Nanobody edits against a Sinomonas NIPSNAP domain-containing protein

The target was a NIPSNAP domain-containing protein from Sinomonas, possibly a single domain of it: MYRLRAVCIVQYGKFREFAGLAKRISDVCEAKGWAKPRLLVPTAGANNEAVLEFEYPDLATLEAENRSQMTDPEFMGPYRESAAYIYPQTARTEIYEDAFDIA

The starting nanobody, numbered sequentially along the chain like the target: QVQLVESGGGLVQAGGSLRLSCAASGRTSYIYAMGWFRQAQGKEREFVATISWSDGSTYYTNSVKGRFTISRDDATNTVYLQMNSLKPEDTAIYYCAANDFFMAVFLRYREFYFYWGQGTQVTVSS

Computed backbone of the complex, before any changes:
Amino acid sequence: MYRLRAVCIVQYGKFREFAGLAKRISDVCEAKGWAKPRLLVPTAGANNEAVLEFEYPDLATLEAENRSQMTDPEFMGPYRESAAYIYPQTARTEIYEDAFDIA
Amino acid sequence: QVQLVESGGGLVQAGGSLRLSCAASGRTSYIYAMGWFRQAQGKEREFVATISWSDGSTYYTNSVKGRFTISRDDATNTVYLQMNSLKPEDTAIYYCAANDFFMAVFLRYREFYFYWGQGTQVTVSS
Repeated sequence: MYRLRAVCIVQYGKFREFAGLAKRISDVCEAKGWAKPRLLVPTAGANNEAVLEFEYPDLATLEAENRSQMTDPEFMGPYRESAAYIYPQTARTEIYEDAFDIA
Repeated sequence: QVQLVESGGGLVQAGGSLRLSCAASGRTSYIYAMGWFRQAQGKEREFVATISWSDGSTYYTNSVKGRFTISRDDATNTVYLQMNSLKPEDTAIYYCAANDFFMAVFLRYREFYFYWGQGTQVTVSS
């Protein structure tokens, strides 16, 4: 299992607008049959941090959907609108693979 | 809008060096990667190198590894391509490109670059 995390800091007072656009992105992903993200916020951590997390069974699926999203106006429209509600220099993407248990 | 302006192209003998520059202007705070593609006559535009703005990670196509170095200057929103040990097969129009989608993975794909410069010619003579 692979996890893509799109991480950013949301502008103060703009979380509702950001979350509305994240929901539009999630609805587009569901309609297109792409991985549907979840929106995470820290219980303890950076103030106003938001994470959209996508889960994929393999890197080939991640790559194919990532490329399709970039060329899809229904995805890129809400993405570009949401950019106005973040601090752009804080935006980053991280990819994790599930490891074995260490307990 | 983002505008990209390349410079530094020219004619050089095999084994020589050139340094390309690409200056970004406009709404540059939403640029997350900048890179170079090249197009030889009669061929498809191909990936050369890119640098991520978030962590400075660099990626190169295999044929230029060890010879080309991509770097950036955050203060001027400029990316550079230092091209050493140039070969005739490096002859092409070199295009600067910029990515505004921070979720883009595997930045070698041209689909992730929304903004493009006009190109600068590099000619390597034998």

All structures and binding outcomes here were predicted by computation, not measured.

1. The first mutant carried p.Ala104Ser in CDR3, where the alanine only grazed target Asn66. Predicted affinity decreased relative to the starting design, which remained the current lead. The serine brushed target Asn66 and Met70 without forming a hydrogen bond, so its hydroxyl may have given up water for no return.

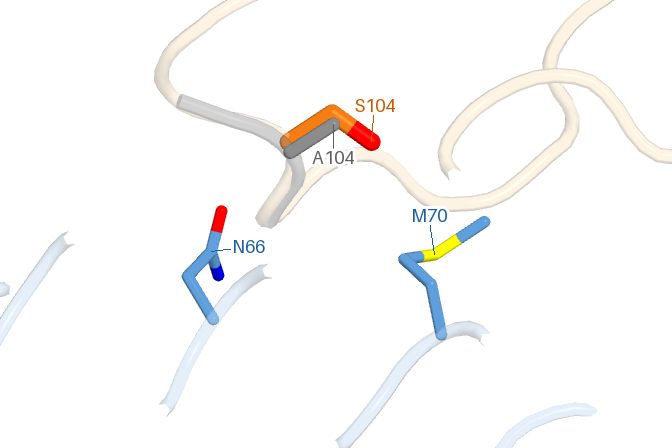
Binder edit p.Ala104Ser near target Asn66 and Met70, with the old side chain gray, the new one orange and target residues blue. Here and below, any dashes link polar atoms that lie close in one sampled model; the text counts only contacts that most of the models share.

2. The edit p.Glu111Leu replaced a CDR3 glutamate that formed a salt bridge with target Arg67 and lay against Thr71. Predicted affinity fell sharply, and the complex could not be modelled reliably. Leucine cannot pair with arginine, which suggested that the charge mattered here.

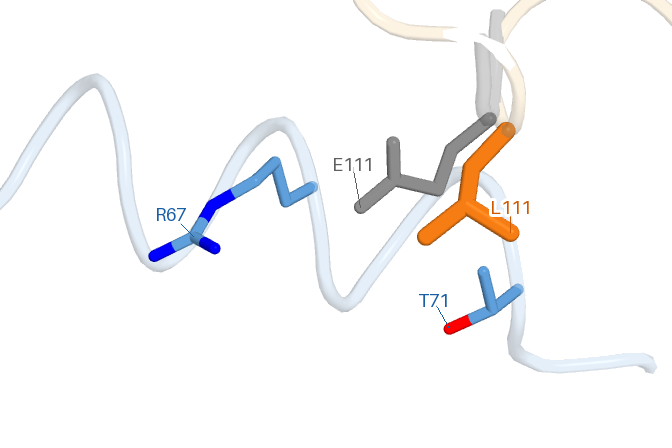
Binder edit p.Glu111Leu with target Arg67 and Thr71.

3. In CDR1, p.Tyr32Phe changed a residue that hydrogen-bonded to the backbone of target Pro88 and rested on Ala91. This mutant was expected to be a weaker binder. Phenylalanine kept the Ala91 contact but lost the hydrogen bond, so the missing hydroxyl was the likely cost.

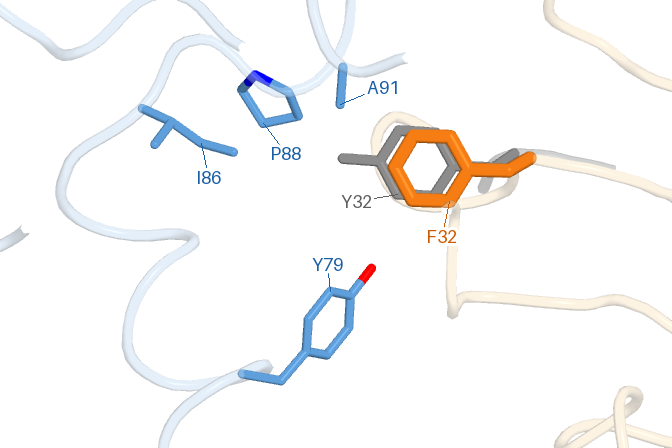
Binder edit p.Tyr32Phe with target Tyr79, Ile86, Pro88 and Ala91.

4. Next came p.Val105Leu. This CDR3 valine nestled against target Leu62, Asn66 and Ile95, and its backbone hydrogen-bonded to Asn66. The edit was expected to hurt badly, and no dependable binding mode emerged. Leucine is just as apolar but reaches farther, and it probably overfilled this space between helix and strand.

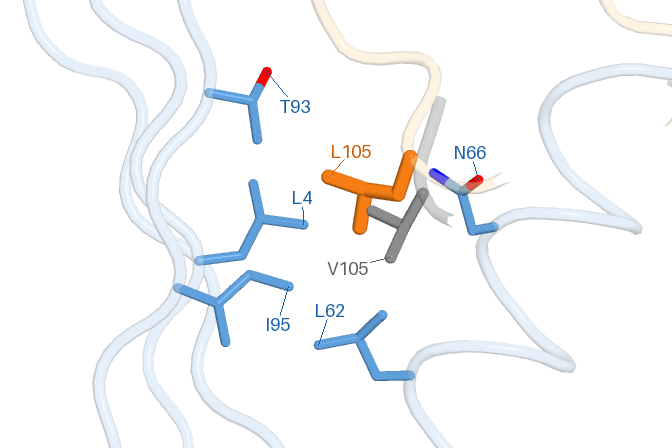
Binder edit p.Val105Leu with target Leu62, Asn66, Thr93 and Ile95.

5. This mutant combined p.Ser29Asp in CDR1 with p.Phe112Pro in CDR3. The serine had skimmed target Pro88, while the phenylalanine lay across the helix bearing Asn66, Arg67 and Met70. Predicted affinity dropped steeply, leaving the nanobody's placement uncertain. Proline restricts the backbone and could have distorted CDR3, although neither edit was tested alone.

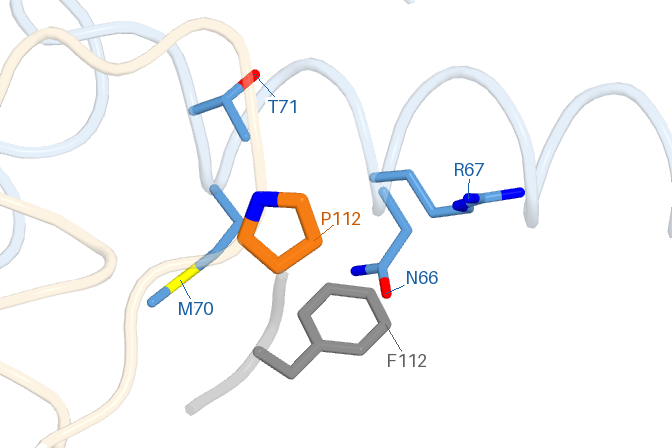
Binder edit p.Phe112Pro with target Asn66, Arg67, Met70 and Thr71.

6. Near the end of CDR3, p.Phe114Arg replaced a ring that leaned on target Arg80. Predicted affinity increased, and this mutant became the current lead. The new arginine still lay against Arg80, bringing like charges close together. Arginines can stack despite their repulsion, but the contacts did not really explain the gain.

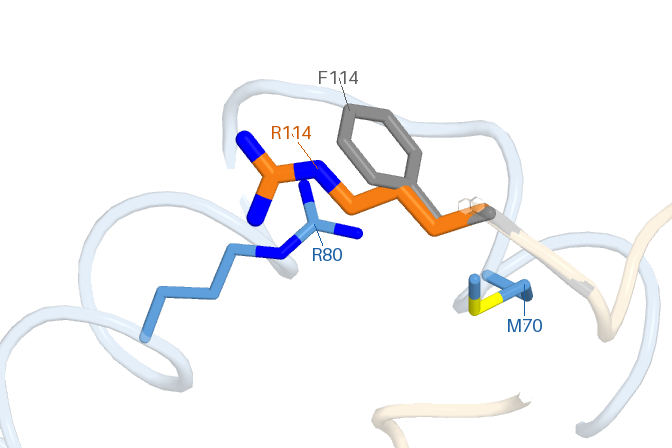
Binder edit p.Phe114Arg with target Met70 and Arg80.

7. The edit p.Ala104Ser was then made in the new lead, whose alanine again had only a glancing contact with target Asn66. It was expected to hurt, and the lead stood. Serine added no new contact. Binder Met103 shifted from target Phe75 to Phe54, and binder Tyr30 lost a hydrogen bond to the backbone of target Ala83. The same result in both backgrounds suggested that a hydroxyl suited this position poorly.

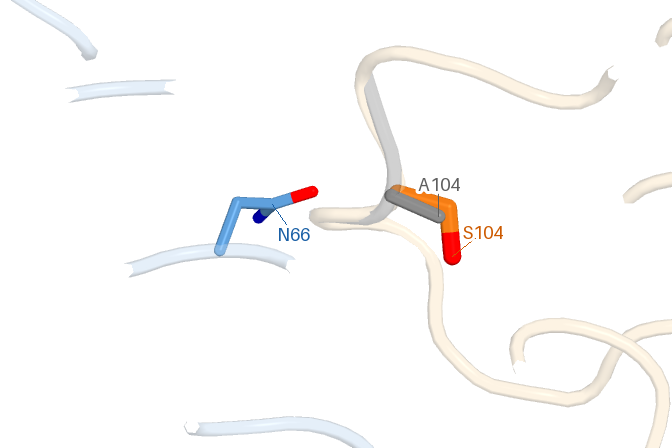
Binder edit p.Ala104Ser with target Asn66.

8. Both p.Asp100Gly and p.Tyr109Trp fell in CDR3. The aspartate had made a salt bridge with target Arg80 and a backbone hydrogen bond to Tyr79. The tyrosine had hydrogen-bonded to target Glu63 and packed against Glu63 and Arg67. The mutant was expected to be a much weaker binder and had no reliable pose. A lost charge, a looser backbone or the bulkier indole could each have been responsible.

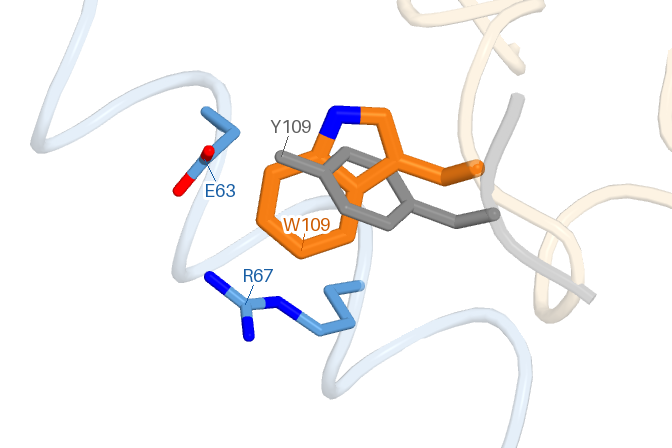
Binder edit p.Tyr109Trp with target Glu63 and Arg67.

9. Another mutant paired p.Tyr109Glu with p.Glu111Trp, altering the tyrosine that sat on target Glu63 and Arg67 and the glutamate that bridged to Arg67. There was a large decrease in predicted affinity, with no trustworthy complex to inspect. The pair removed the original salt bridge and put an acid where target Glu63 might repel it. This fitted the result of mutant 2, though it did not separate the edits.

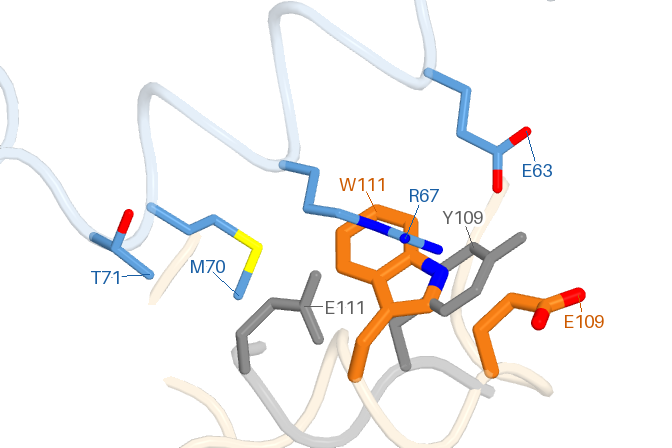
Binder edits p.Tyr109Glu and p.Glu111Trp with target Glu63, Arg67, Met70 and Thr71.

10. The edits p.Phe102Tyr and p.Ala104Leu came together. Binder Phe102 sat among target Ala6, Tyr79, Ala91 and Arg92, with backbone hydrogen bonds to Tyr79 and Thr93, whereas binder Ala104 hardly reached target Asn66. The pair was expected to hurt severely, and the binding mode became uncertain. Both edits added bulk, so crowding at either site was plausible.

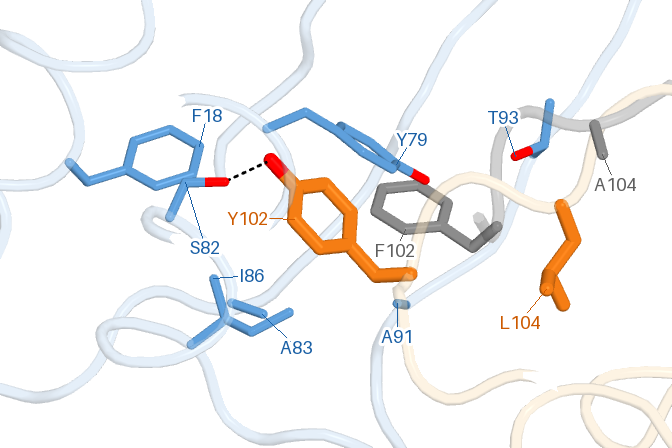
Binder edits p.Phe102Tyr and p.Ala104Leu with target Phe18, Tyr79, Ala91 and Thr93.

11. With p.Tyr32Asn, the change was to the CDR1 tyrosine, which in the current lead covered target Pro88 and Ala91 and hydrogen-bonded to the Pro88 backbone. Predicted affinity decreased greatly, and no convincing pose was found. Asparagine is polar but short, and the milder loss with phenylalanine suggested that the ring mattered more than the hydroxyl.

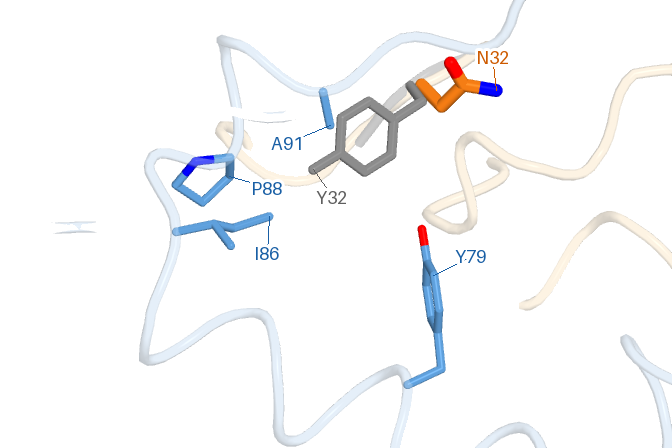
Binder edit p.Tyr32Asn with target Tyr79, Ile86, Pro88 and Ala91.

12. A single edit, p.Phe102Gln, replaced the ring lodged among target Ala6, Tyr79, Ala91 and Arg92. A far weaker binder was predicted. Glutamine kept the position's backbone hydrogen bonds and added others to the backbone of target Val7 and Arg92, but it no longer packed against Ala6 or Tyr79. Binder Asp100 also lost its hydrogen bond to target Tyr79. The new polar contacts apparently could not replace the aromatic packing.

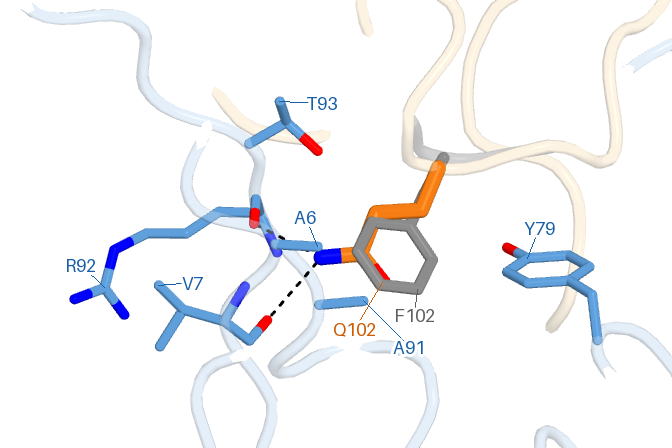
Binder edit p.Phe102Gln with target Ala6, Val7, Tyr79, Ala91 and Arg92.

13. The edit p.Phe102Leu put an aliphatic side chain into the same site beside target Ala6 and Tyr79. Predicted affinity was much lower than the current lead's. Leucine touched target Ala91, Arg92 and Thr93 but, like glutamine, gave up the packing on Ala6 and Tyr79. Binder Val105 also came away from target Asn66, and binder Tyr32 lost its hydrogen bond to target Pro88. Hydrophobicity alone seemed insufficient, and the site probably needed the size and flatness of the ring.

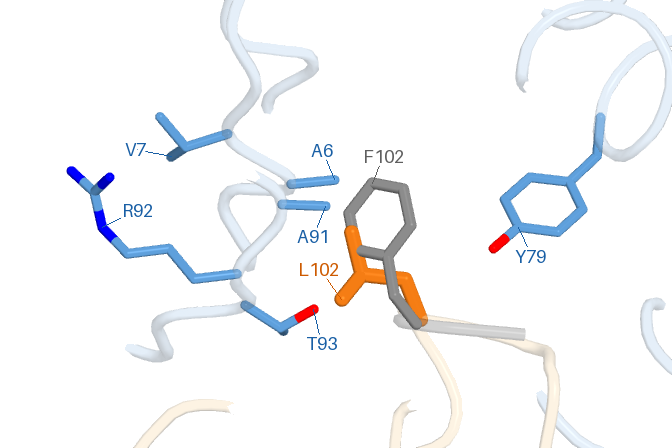
Binder edit p.Phe102Leu with target Ala6, Tyr79, Ala91, Arg92 and Thr93.

14. One position earlier, p.Phe101Thr replaced a ring that contacted target Met70, Phe75, Met76 and Tyr79. Predicted affinity was essentially unchanged, and the current lead was kept. Threonine retained these contacts except for Phe75. Nearby, binder Ala104 gained packing with target Met70, while binder Val105 traded target Leu62 for Thr93. The loop may have compensated by resettling, making this ring easier to replace than its neighbor.

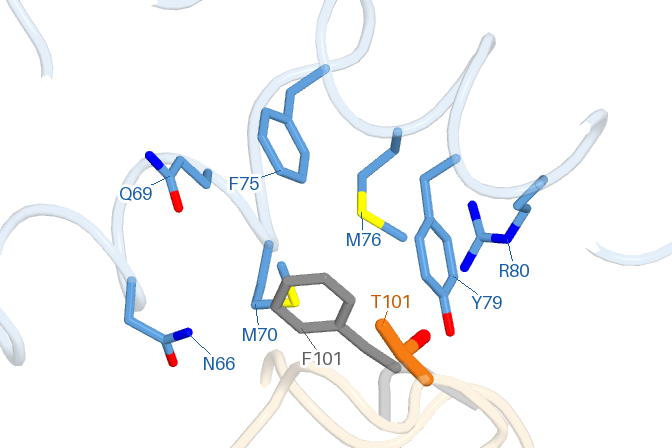
Binder edit p.Phe101Thr with target Met70, Phe75, Met76 and Tyr79.

15. This mutant joined p.Ser29Asp, at the serine skimming target Pro88, with p.Arg108Ile, at a CDR3 arginine salt-bridged to target Glu63. Predicted affinity decreased. The aspartate only brushed target Pro88 and Gln89, and the isoleucine made no lasting contact. Leaving Glu63 without a positive partner was a plausible cause, though the aspartate may have contributed. A pose survived here with Asp29, which cast more suspicion on the proline in mutant 5.

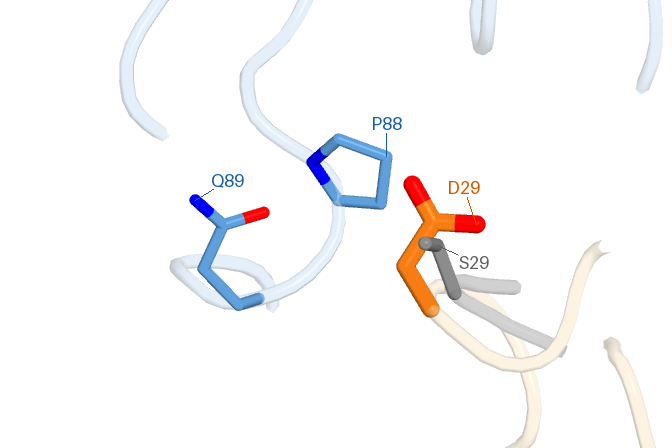
Binder edit p.Ser29Asp with target Pro88 and Gln89.

16. In CDR2, p.Ser52Arg changed a serine that had no persistent contact with the target. The edit was expected to help, and it joined Arg114 in the current lead. The arginine made no stable contact either, and binder Tyr30 and Tyr32 lost their hydrogen bonds to the backbone of target Ala83 and Pro88, respectively. The contacts left the gain unexplained, but they indicated that the Tyr32 hydrogen bond was dispensable in this background.

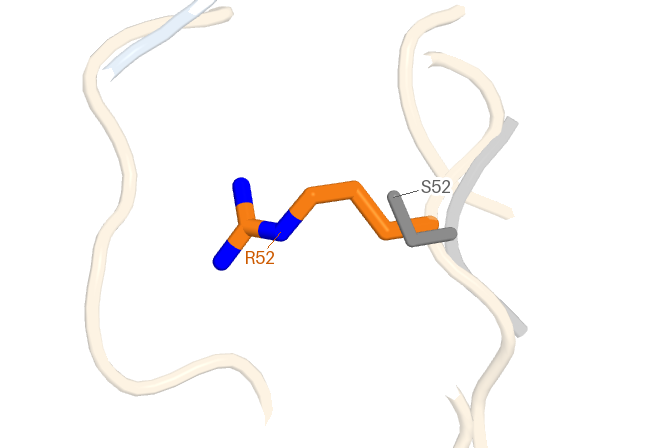
Binder edit p.Ser52Arg, with no target residue close enough to be drawn.

17. The CDR3 edits p.Phe106Arg and p.Phe112Ala each replaced a ring. Binder Phe106 had rested on target Leu62 and Glu63, and binder Phe112 on target Asn66, Arg67 and Met70. This mutant was expected to be a stronger binder and took over as the current lead. Arg106 packed against target Glu63 and formed a salt bridge with it, while binder Arg108 and Tyr109 let go of that glutamate. Ala112 touched only target Met70. Arginine may have been a better partner for Glu63 from position 106, but the gain could not be assigned to either edit alone.

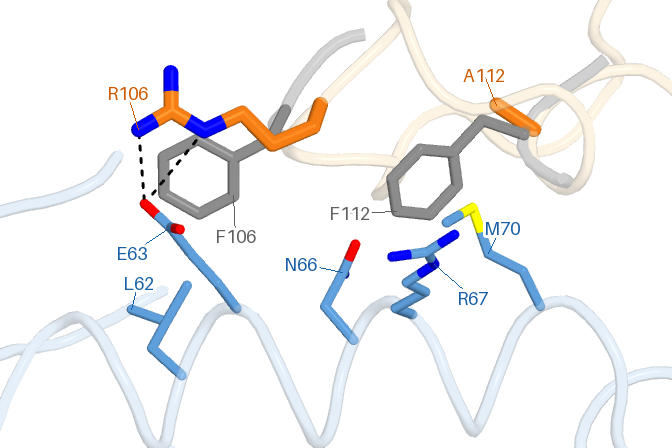
Binder edits p.Phe106Arg and p.Phe112Ala with target Leu62, Glu63, Asn66, Arg67 and Met70.

18. The pair p.Asp100Ser and p.Phe102Met altered the aspartate bridged to target Arg80 and the ring seated against target Ala6 and Tyr79. Predicted affinity fell far below the current lead's, and the complex lacked a reliable pose. Losing the ring matched the earlier results at position 102, and losing the salt bridge may have added to the damage.

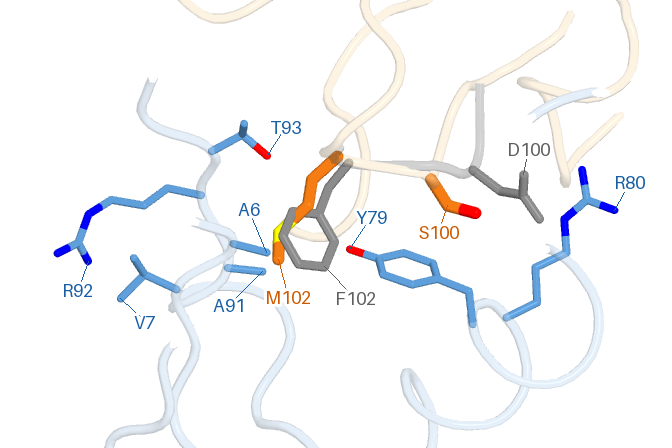
Binder edits p.Asp100Ser and p.Phe102Met with target Ala6, Tyr79, Arg80 and Ala91.

The best design was mutant 17, carrying p.Ser52Arg, p.Phe106Arg, p.Phe112Ala and p.Phe114Arg. Its interface was modelled with confidence, and it was expected to be a much stronger binder than the starting nanobody.

Its sequence was: QVQLVESGGGLVQAGGSLRLSCAASGRTSYIYAMGWFRQAQGKEREFVATIRWSDGSTYYTNSVKGRFTISRDDATNTVYLQMNSLKPEDTAIYYCAANDFFMAVRLRYREAYRYWGQGTQVTVSS

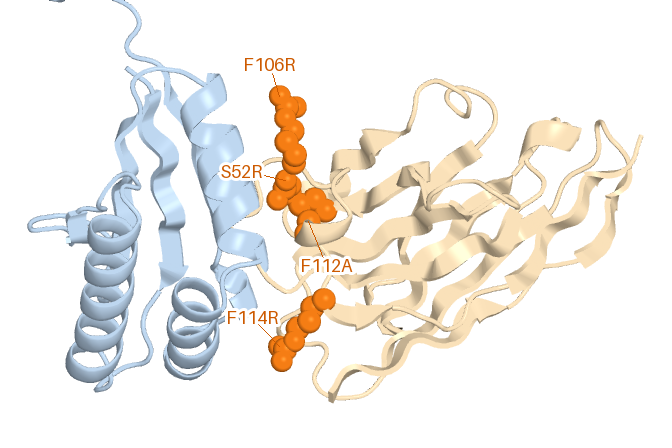
The whole final complex, with the target pale blue, the binder pale orange and the side chains that differ from the start shown as orange spheres.

Against this target, the predictions favored a CDR3 with a closely fitted apolar core. That meant phenylalanine at binder position 102 against target Ala6 and Tyr79, a compact valine at 105 against target Leu62 and Ile95, and alanine at 104. Binder Met103 also packed in this core but was never varied. In CDR1, the preference was for tyrosine at 32 over target Pro88 and Ala91, apparently mostly for its ring.

Around the core, the predictions favored complementary charges: binder Glu111 for target Arg67, an arginine at 106 or 108 for target Glu63, and probably binder Asp100 for target Arg80, although that aspartate was only changed alongside other edits. Arginines at binder positions 52 and 114 were also favored, for reasons that remained unclear. Position 101 tolerated threonine, and 112 accepted alanine in the company of Arg106.

The changes to avoid, by these predictions, were losing the ring at binder position 102 or 32, lengthening the side chain at 105, adding a hydroxyl at 104, removing the acid at 111 and, less certainly, placing proline at 112.